Side-chain swaps in an antibody against a pyridoxamine 5'-phosphate oxidase family protein

Target, a pyridoxamine 5'-phosphate oxidase family protein from Crenobacter sp. SG2303: MTTQELYEFIDRHDHAVLASVTPLHTPEAALVGIAVTPELELVFDTSKNSRKYPNIRQNDQVALVIGWVNETTVQYEGEVWEPSAEMVGRYKDVYFAKFPNGRKRESWPDIAYLVVTPKWIRYSDFNHDPAQIVELRLGK

Starting antibody Fv, with heavy (HC) and light (LC) chains each numbered sequentially: VH: EVQLVESGGGLVQPGGSLRLSCAASGFTLSDYYMHWVRQAPGKGLEWVAVIRPKYGSTAYADSVKGRFTISADTSKNTAYLQMNSLRAEDTAVYYCARGMEGYQNVLEYWGQGTLVTVSS VL: DIQMTQSPSSLSASVGDRVTITCRASQDIRGFLAWYQQKPGKAPKLLIYSAYILQSGVPSRFSGSGSGTDFTLTISSLQPEDFATYYCQQFFMYPLTFGQGTKVEIK

The two are predicted to dock like this:
């Protein structure tokens, strides 16, 4: 599987399960709508009143599961950050290209746009024997 | 050994400007959130601003928005607070503080502070 | 903004006393609370984070409890070095906010 094929796999999924960590070091998981850049960054919106938002503000390490049908899945680990006013426009364009209806939330006072920079990605396809596993280690 | 050393404080007239520096050692600045917290003489602590140097993300207290700018230079391992349009109520000891790994808005290490006095 | 209200504003105590300081948040902050100690002329020092977790090197006579809106710092047997001002701080959302402080003085 090429980097382009990994991008295409992630891009055709609208949602991921995002895991974040509370101040008590306990996991919390939530469903998020995701868009992906060619650099494999993820973009999602969330309410600042959600449980995940204060978790992410304290601990930027997140994990995601993308895809869980047809014996294929992506495990994704990365760092979450909130783009500056100068940078957010590019990421909003990526997000709204995938979720045009999301524009109605743009003016909500509690909306935030978050980016995940990948550190590690694993694609698994169990339709093969042995399973097809592709890992990509990025960042630091 | 983690150390934070503030500098750049002093006496300034209302409407003036100062730039505070927070020189960091014993850790890589881009791995942590850096905060400024101030304490007016005889008063409690007031959070001022935060920067995440790796991504340039910032947040500010409402009392300083539009007047103060937090920044960082990772090549110098130093955070800054640019203070413009200073007011008498900005008089305080200004501390820089480093977040904790896993708890970046908990202030694990503090400098000893630098005094800013805004007086005509 | 989340307001943090400490009680009492000051107290007098003797060495060996059990001291209790409370902190109330104006809204639910779950466990996103830290406690700091500050001695005159010094920077604050982190004591407790996540409402109850002791920072490394903090004596076990310090403890924290609570969740939601009501939090307590307890010193089980006050020592001479514990005479200081104590601050709670929420880290649930920006702006980060501190309580007004509680001064613990020698009786």
């Amino acid at each position: 599987m090429t980097t382009q094929e990994l991008y295409e796999f992630i891009d055709r999924h609208d949602h991921a399960v995002l895991a974040s960590v509370t101040p008590l070091h306990t996991p919390e998981a939530a469903l998020v709508g995701i868009a992906v850049t060619p650099e494999l960054e993820l973009v999602f919106d969330t309410s600042k009143n959600s449980r995940k938002y204060p978790n992410i503000r304290q601990n930027d390490q997140v994990a995601l599961v993308i895809g869980w049908v047809n014996e294929t899945t992506v495990q994704y680990e990365g760092e979450v950050w909130e783009p500056s006013a100068e940078m957010v426009g590019r990421y909003k364009d990526v997000y709204f290209a995938k979720f045009p209806n999301g524009r109605k939330r743009e003016s909500w006072p509690d909306i935030a746009y978050l980016v995940v920079t990948p550190k590690w990605i694993r694609y698994s396809d169990f339709n093969h024997d042995p399973a097809q596993i592709v890992e990509l280690r990025l960042g630091k | 050994e983690v150390q934070l050393v503030e500098s750049g404080g002093g006496l300034v007239q209302p409407g003036g400007s100062l730039r505070l520096s927070c020189a960091a050692s014993g850790f890589t600045l881009s791995d942590y959130y850096m905060h400024w917290v101030r304490q007016a003489p005889g008063k409690g602590l007031e959070w001022v601003a935060v920067i995440r140097p790796k991504y340039g993300s910032t947040a500010y207290a409402d009392s300083v928005k539009g007047r103060f700018t937090i920044s960082a230079d990772t090549s110098k391992n130093t955070a800054y607070l640019q203070m413009n349009s200073l007011r008498a109520e900005d008089t305080a000891v200004y501390y820089c503080a480093r977040g904790m790994e896993g708890y970046q808005n908990v202030l694990e290490y503090w400098g000893q502070g630098t005094l800013v006095t805004v007086s005509s | 903004d989340i307001q943090m209200t400490q009680s009492p504003s000051s107290l007098s105590a003797s060495v060996g006393d059990r001291v209790t300081i409370t902190c109330r948040a104006s809204q639910d902050i779950r466990g996103f609370l830290a406690w700091y100690q500050q001695k005159p002329g010094k920077a604050p020092k982190l004591l407790i984070y996540s409402a109850y977790i002791l920072q490394s090197g903090v004596p076990s006579r310090f403890s924290g409890s609570g969740s939601g809106t009501d939090f307590t710092l307890t010193i089980s047997s006050l020592q001479p070095e514990d005479f200081a001002t104590y601050y709670c701080q929420q880290f649930f959302m920006y702006p980060l906010t501190f309580g007004q402080g509680t001064k613990v003085e020698i009786k």

All structures and effects described here are model predictions, untested by experiment.

Round 1. The swaps are HC Y55I in CDR-H2 and LC F32A+F91W in CDR-L1 and CDR-L3. The parent, our best design so far, is the starting antibody, whose placement on the target is too uncertain to assign contacts. Predicted binding deteriorates. The variant's placement is also uncertain, leaving no structural explanation.

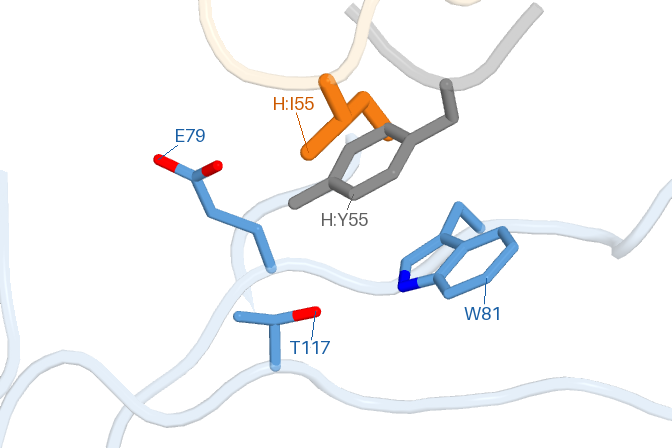
HC Y55I with target Glu79, Trp81 and Thr117; close-ups show old side chains in gray, new ones in orange and target residues in blue. Each close-up shows one of several predicted models, with close polar atoms joined by dashes; the description keeps to bonds found in a majority of the models.

Round 2. LC R30G+F92Y removes a positive charge from CDR-L1 and adds a hydroxyl to CDR-L3, neither site having reliable contacts. Introducing the pair lowers predicted affinity. Docking remains unresolved, so contacts cannot tell us why.

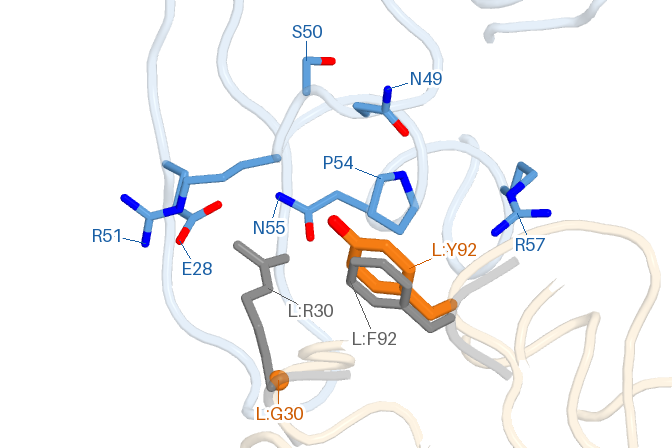
LC R30G+F92Y with target residues including Glu28, Arg51, Pro54 and Asn55.

Round 3. HC D31M+G102Q, in CDR-H1 and CDR-H3, joins LC R30L, again without known contacts. We'd expect this variant to bind more weakly than the parent. It finds no settled position, and the three effects cannot be separated.

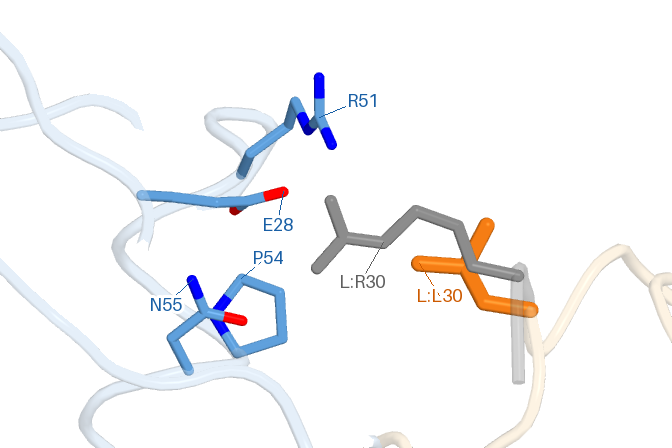
LC R30L with target Glu28, Arg51, Pro54 and Asn55.

Round 4. LC F92Y is tried alone on the still unplaced starting antibody. Modelled binding improves, and the variant becomes the parent. A credible complex emerges, with LC Tyr92 resting against target Pro54. Aromatic rings suit proline, though this contact does not explain why the hydroxyl helps. The result suggests that LC R30G was the liability in round 2.

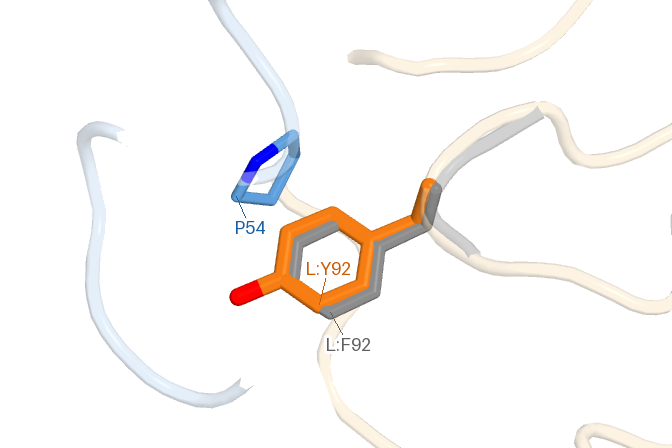
LC F92Y with target Pro54.

Round 5. The swaps are LC R30H+F91W. LC Arg30 forms a salt bridge with target Glu28, hydrogen-bonds to Asn55 and the Arg51 backbone, and lies against Arg51 despite their like charges. LC Phe91 touches target Pro23. Introducing the pair sharply lowers predicted affinity, and the docking becomes unreliable. Shorter, mostly neutral histidine probably cannot replace arginine's network, although tryptophan's bulk may also contribute.

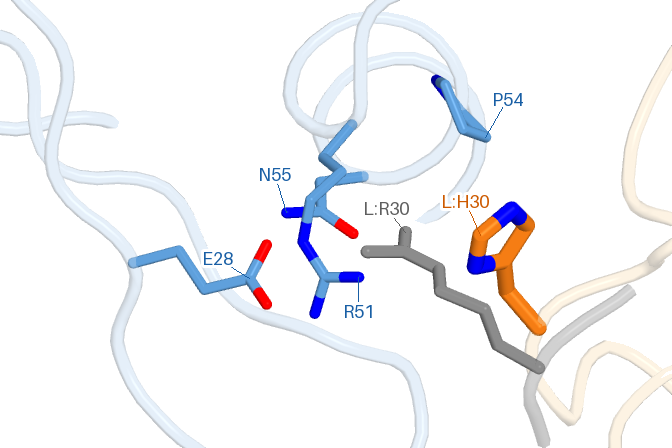
LC R30H with target Glu28, Arg51, Pro54 and Asn55.

Round 6. LC Y52N+Y92F changes the CDR-L2 tyrosine lying against target Leu24 and reverts the one against Pro54. We'd expect weaker binding than the parent's. The complex is again poorly defined. Undoing round 4 could be enough, and polar asparagine is also an unlikely partner for leucine.

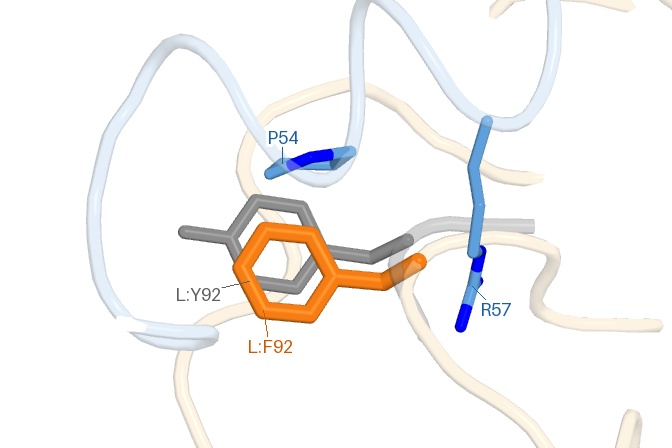
LC Y92F with target Pro54 and Arg57.

Round 7. HC Q104N in CDR-H3 accompanies LC M93G+L96Y in CDR-L3. HC Gln104 shares a backbone-to-backbone hydrogen bond with target Gln58, LC Met93 grazes target Asn49, and LC Leu96 has no lasting contact. Predicted binding improves, and all three swaps carry forward. HC Asn104 keeps the bond and also nestles against Gln58, LC Tyr96 brushes target Arg57, and LC Gly93 makes no consistent contact. HC Tyr33 gains a hydrogen bond to target Asp60, while HC Arg52 and Ser57 lose some contacts. The shorter amide may fit more snugly, but no swap is isolated.

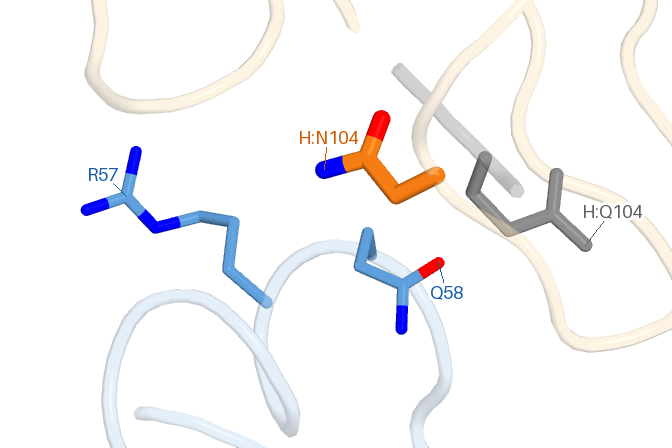
HC Q104N with target Arg57 and Gln58.

Round 8. LC Y52I+F91L replaces two aromatics with aliphatic side chains. LC Tyr52 contacts target Leu24, while LC Phe91 contacts target Pro23 and Gln58. Introducing the pair greatly raises predicted affinity, giving a new parent. LC Ile52 stays against Leu24, LC Leu91 loses regular contact, and HC Tyr103 now leans on Gln58. Isoleucine may match Leu24 better, or the smaller residue at LC 91 may make room for CDR-H3.

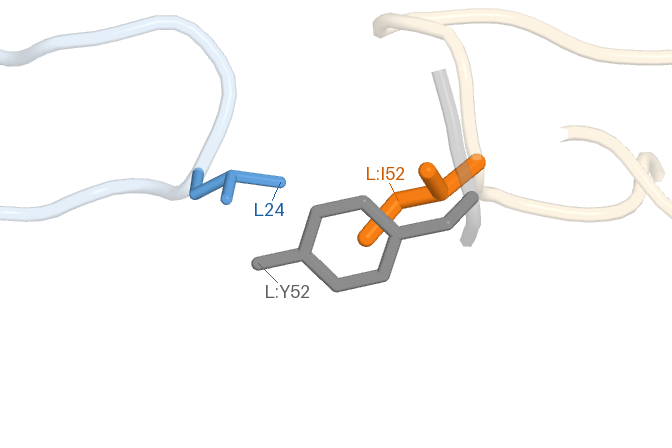
LC Y52I with target Leu24.

Round 9. HC Y55W enlarges a ring that hydrogen-bonds to target Glu79 and lies across Glu79, Trp81 and Thr117. We'd expect binding on par with the parent's, so the parent stays. Tryptophan preserves all these contacts, suggesting that this strand surface accepts either aromatic hydrogen-bond donor.

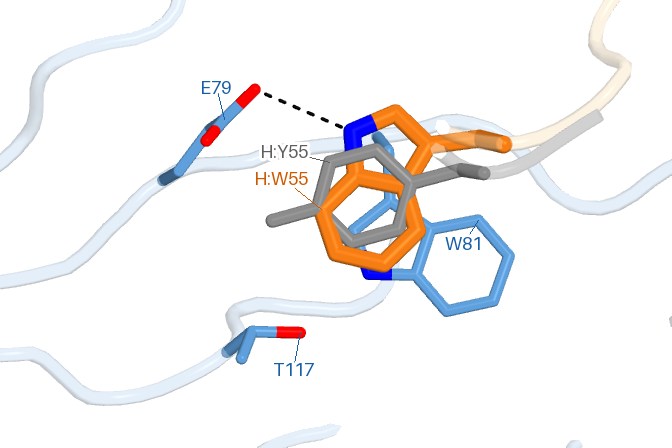
HC Y55W with target Glu79, Trp81 and Thr117.

Round 10. The swaps are HC Y33R+R52H+N104Q. HC Tyr33 touches and hydrogen-bonds to target Asp60, and HC Arg52 forms salt bridges with Asp60 and Glu79. HC Asn104 now hydrogen-bonds to target Asp60 and the Arg57 and Gln58 backbone. Computed binding deteriorates. HC Arg33 pairs with Asp60 and bonds to the Arg57 backbone, but approaches that residue's positive charge. HC His52 only skims Asp60, and HC Gln104 keeps just its backbone bond. The new salt bridge apparently cannot cover these losses.

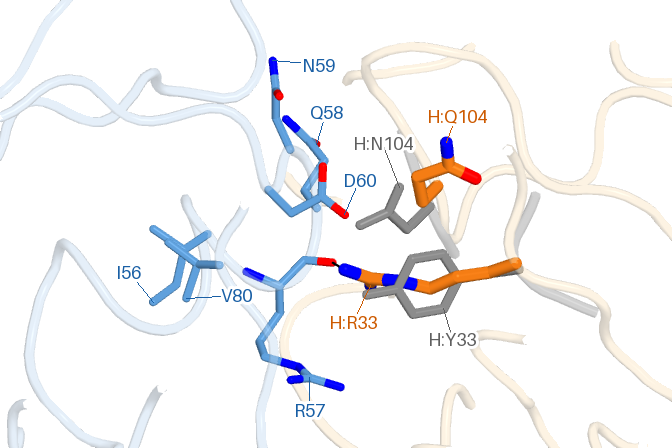
HC N104Q+Y33R with target residues including Arg57, Gln58 and Asp60.

Round 11. HC R52H alone changes the arginine spanning target Asp60 and Glu79. Introducing it markedly lowers predicted affinity. Both salt bridges vanish, the antibody shifts, and HC Tyr33 loses its bond to Asp60. This acidic patch seems to need a long, positive side chain, which HC Arg33 may have partly supplied in round 10.

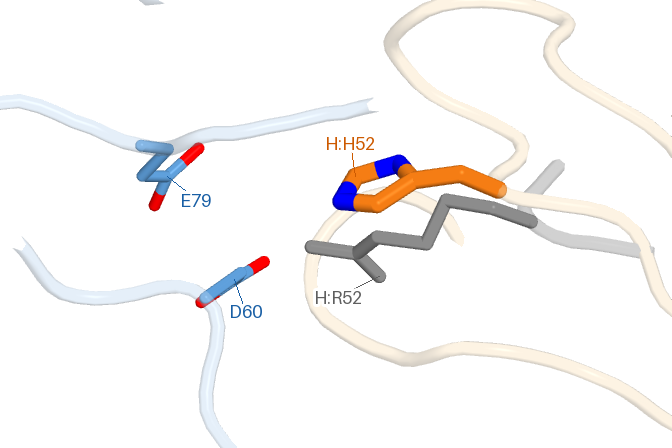
HC R52H with target Asp60 and Glu79.

Round 12. HC Y55V+N104L replaces the tyrosine on target Glu79, Trp81 and Thr117 and the asparagine bonded around target Arg57 to Asp60. We'd expect much weaker binding than the parent's. HC Val55 reaches only Trp81. HC Leu104 keeps the backbone bond and touches Gln58 and Asp60, but its side chain cannot hydrogen-bond. Hydrophobic contact appears a poor substitute for these polar interactions, though the two losses are not separated.

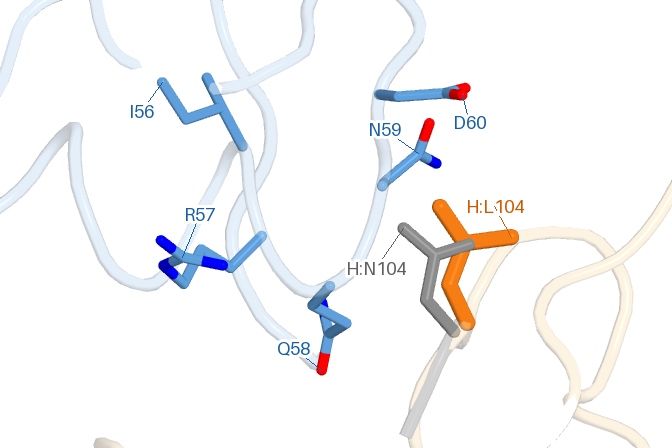
HC N104L with target Ile56 through Asp60.

Round 13. LC F32W enlarges the CDR-L1 ring set among target Pro23, Pro54, Asn55 and Gln58. Predicted binding deteriorates. Tryptophan keeps those neighbours and adds Thr22, but CDR-H3 contacts with Gln58 rearrange, and LC Arg30 loses its hydrogen bonds to target Asn55 and the Arg51 backbone. The larger ring probably disturbs the residues around it.

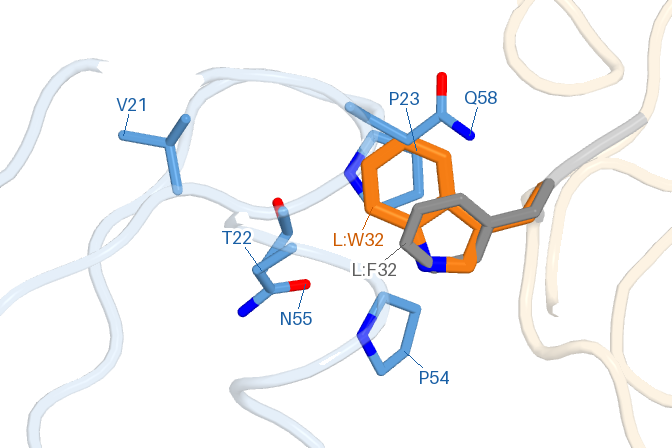
LC F32W with target residues including Thr22, Pro23, Pro54, Asn55 and Gln58.

Round 14. LC Y96F removes the hydroxyl from a ring that brushes target Arg57. Introducing it leaves predicted affinity about the same, and the parent is retained. Phenylalanine makes the same light contact, so the hydroxyl seems to add little in this parent.

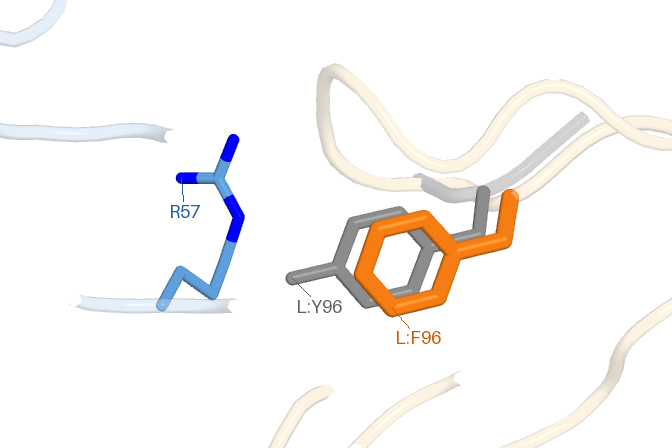
LC Y96F with target Arg57.

Round 15. HC K54D+Y55I changes two CDR-H2 partners of target Glu79, the salt-bridging lysine and the tyrosine that also covers Trp81 and Thr117. We'd expect far weaker binding than the parent's. HC Asp54 pairs with target Lys140 but sits near the like-charged Glu79, while HC Ile55 touches only Trp81. Repulsion and lost aromatic coverage could both contribute.

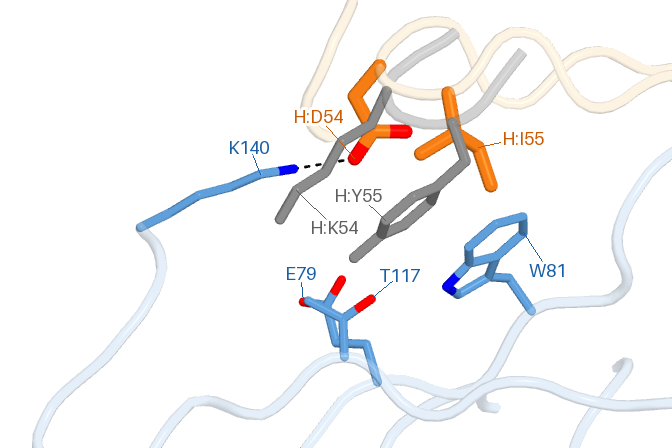
HC Y55I+K54D with target Glu79, Trp81, Thr117 and Lys140.

Round 16. HC R52T+Y55M joins LC G31L in CDR-L1. HC Arg52 bridges target Asp60 and Glu79, HC Tyr55 covers Glu79, Trp81 and Thr117, and LC Gly31 grazes target Pro23. Modelled binding deteriorates. HC Thr52 makes no lasting contact and HC Met55 retains only Trp81, while LC Leu31 reaches target Leu24. That added hydrophobic contact probably cannot offset the weakened hold on the acidic patch.

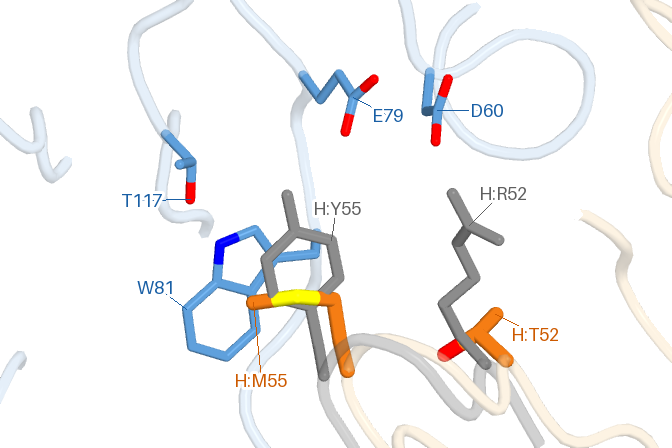
HC Y55M+R52T with target Asp60, Glu79, Trp81 and Thr117.

Round 17. HC E101Q in CDR-H3 accompanies LC P95S in CDR-L3, and neither original residue regularly touches the target. Introducing the pair raises predicted affinity, and both are kept. The new residues also lack steady contacts, but their neighbours adjust. HC Asn105 trades a bond to the target's Arg57 backbone for packing and hydrogen bonding with Gln58. LC Gly93 gains a backbone bond to Arg57 as LC Tyr94 loses a bond to it. The benefit is presumably indirect, through loop shape or the removed negative charge.

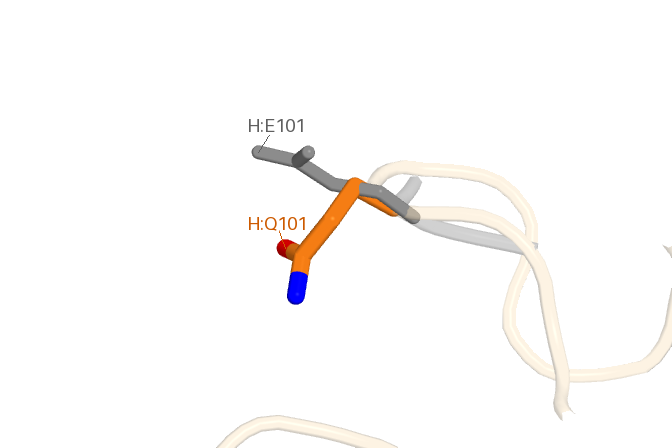
HC E101Q, with no target residue near enough to draw.

The best design overall comes from round 17 and carries HC E101Q+Q104N and LC Y52I+F91L+F92Y+M93G+P95S+L96Y. It has a confidently modelled interface and is predicted to bind far better than the starting antibody.

Final sequence: VH: EVQLVESGGGLVQPGGSLRLSCAASGFTLSDYYMHWVRQAPGKGLEWVAVIRPKYGSTAYADSVKGRFTISADTSKNTAYLQMNSLRAEDTAVYYCARGMQGYNNVLEYWGQGTLVTVSS VL: DIQMTQSPSSLSASVGDRVTITCRASQDIRGFLAWYQQKPGKAPKLLIYSAIILQSGVPSRFSGSGSGTDFTLTISSLQPEDFATYYCQQLYGYSYTFGQGTKVEIK

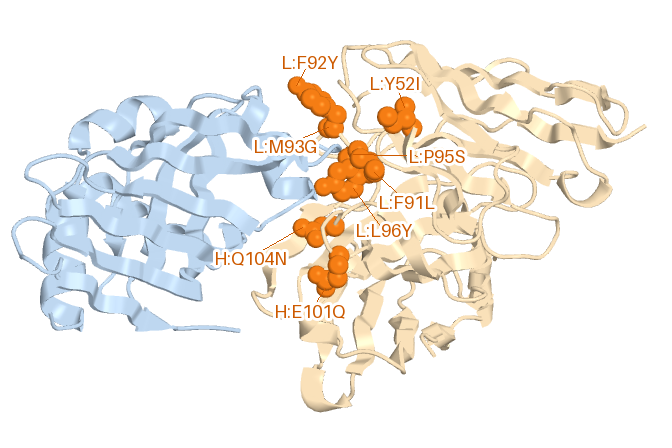
The final complex, with the target pale blue, the antibody pale orange and side chains that differ from the start as orange spheres.

For this target, the predictions favor positive side chains at HC 52 and 54 facing target Glu79, and tyrosine or tryptophan at HC 55 across Glu79, Trp81 and Thr117. They favor keeping HC Tyr33 on target Asp60 and a compact asparagine at HC 104, which surrounds target Gln58 together with HC Tyr103 and Asn105.

On the light chain, the preferred residues are Arg30 for target Glu28 and Asn55, Phe32 between target Pro23 and Pro54, and Tyr92 on Pro54. LC Ile52 against target Leu24 is favored together with LC Leu91, and either tyrosine or phenylalanine serves at LC 96 beside target Arg57.

The predictions disfavor histidine at HC 52 and tryptophan at LC 32. From combined swaps, they also argue against removing LC Arg30, placing an acid near target Glu79, or making HC 55 or 104 aliphatic.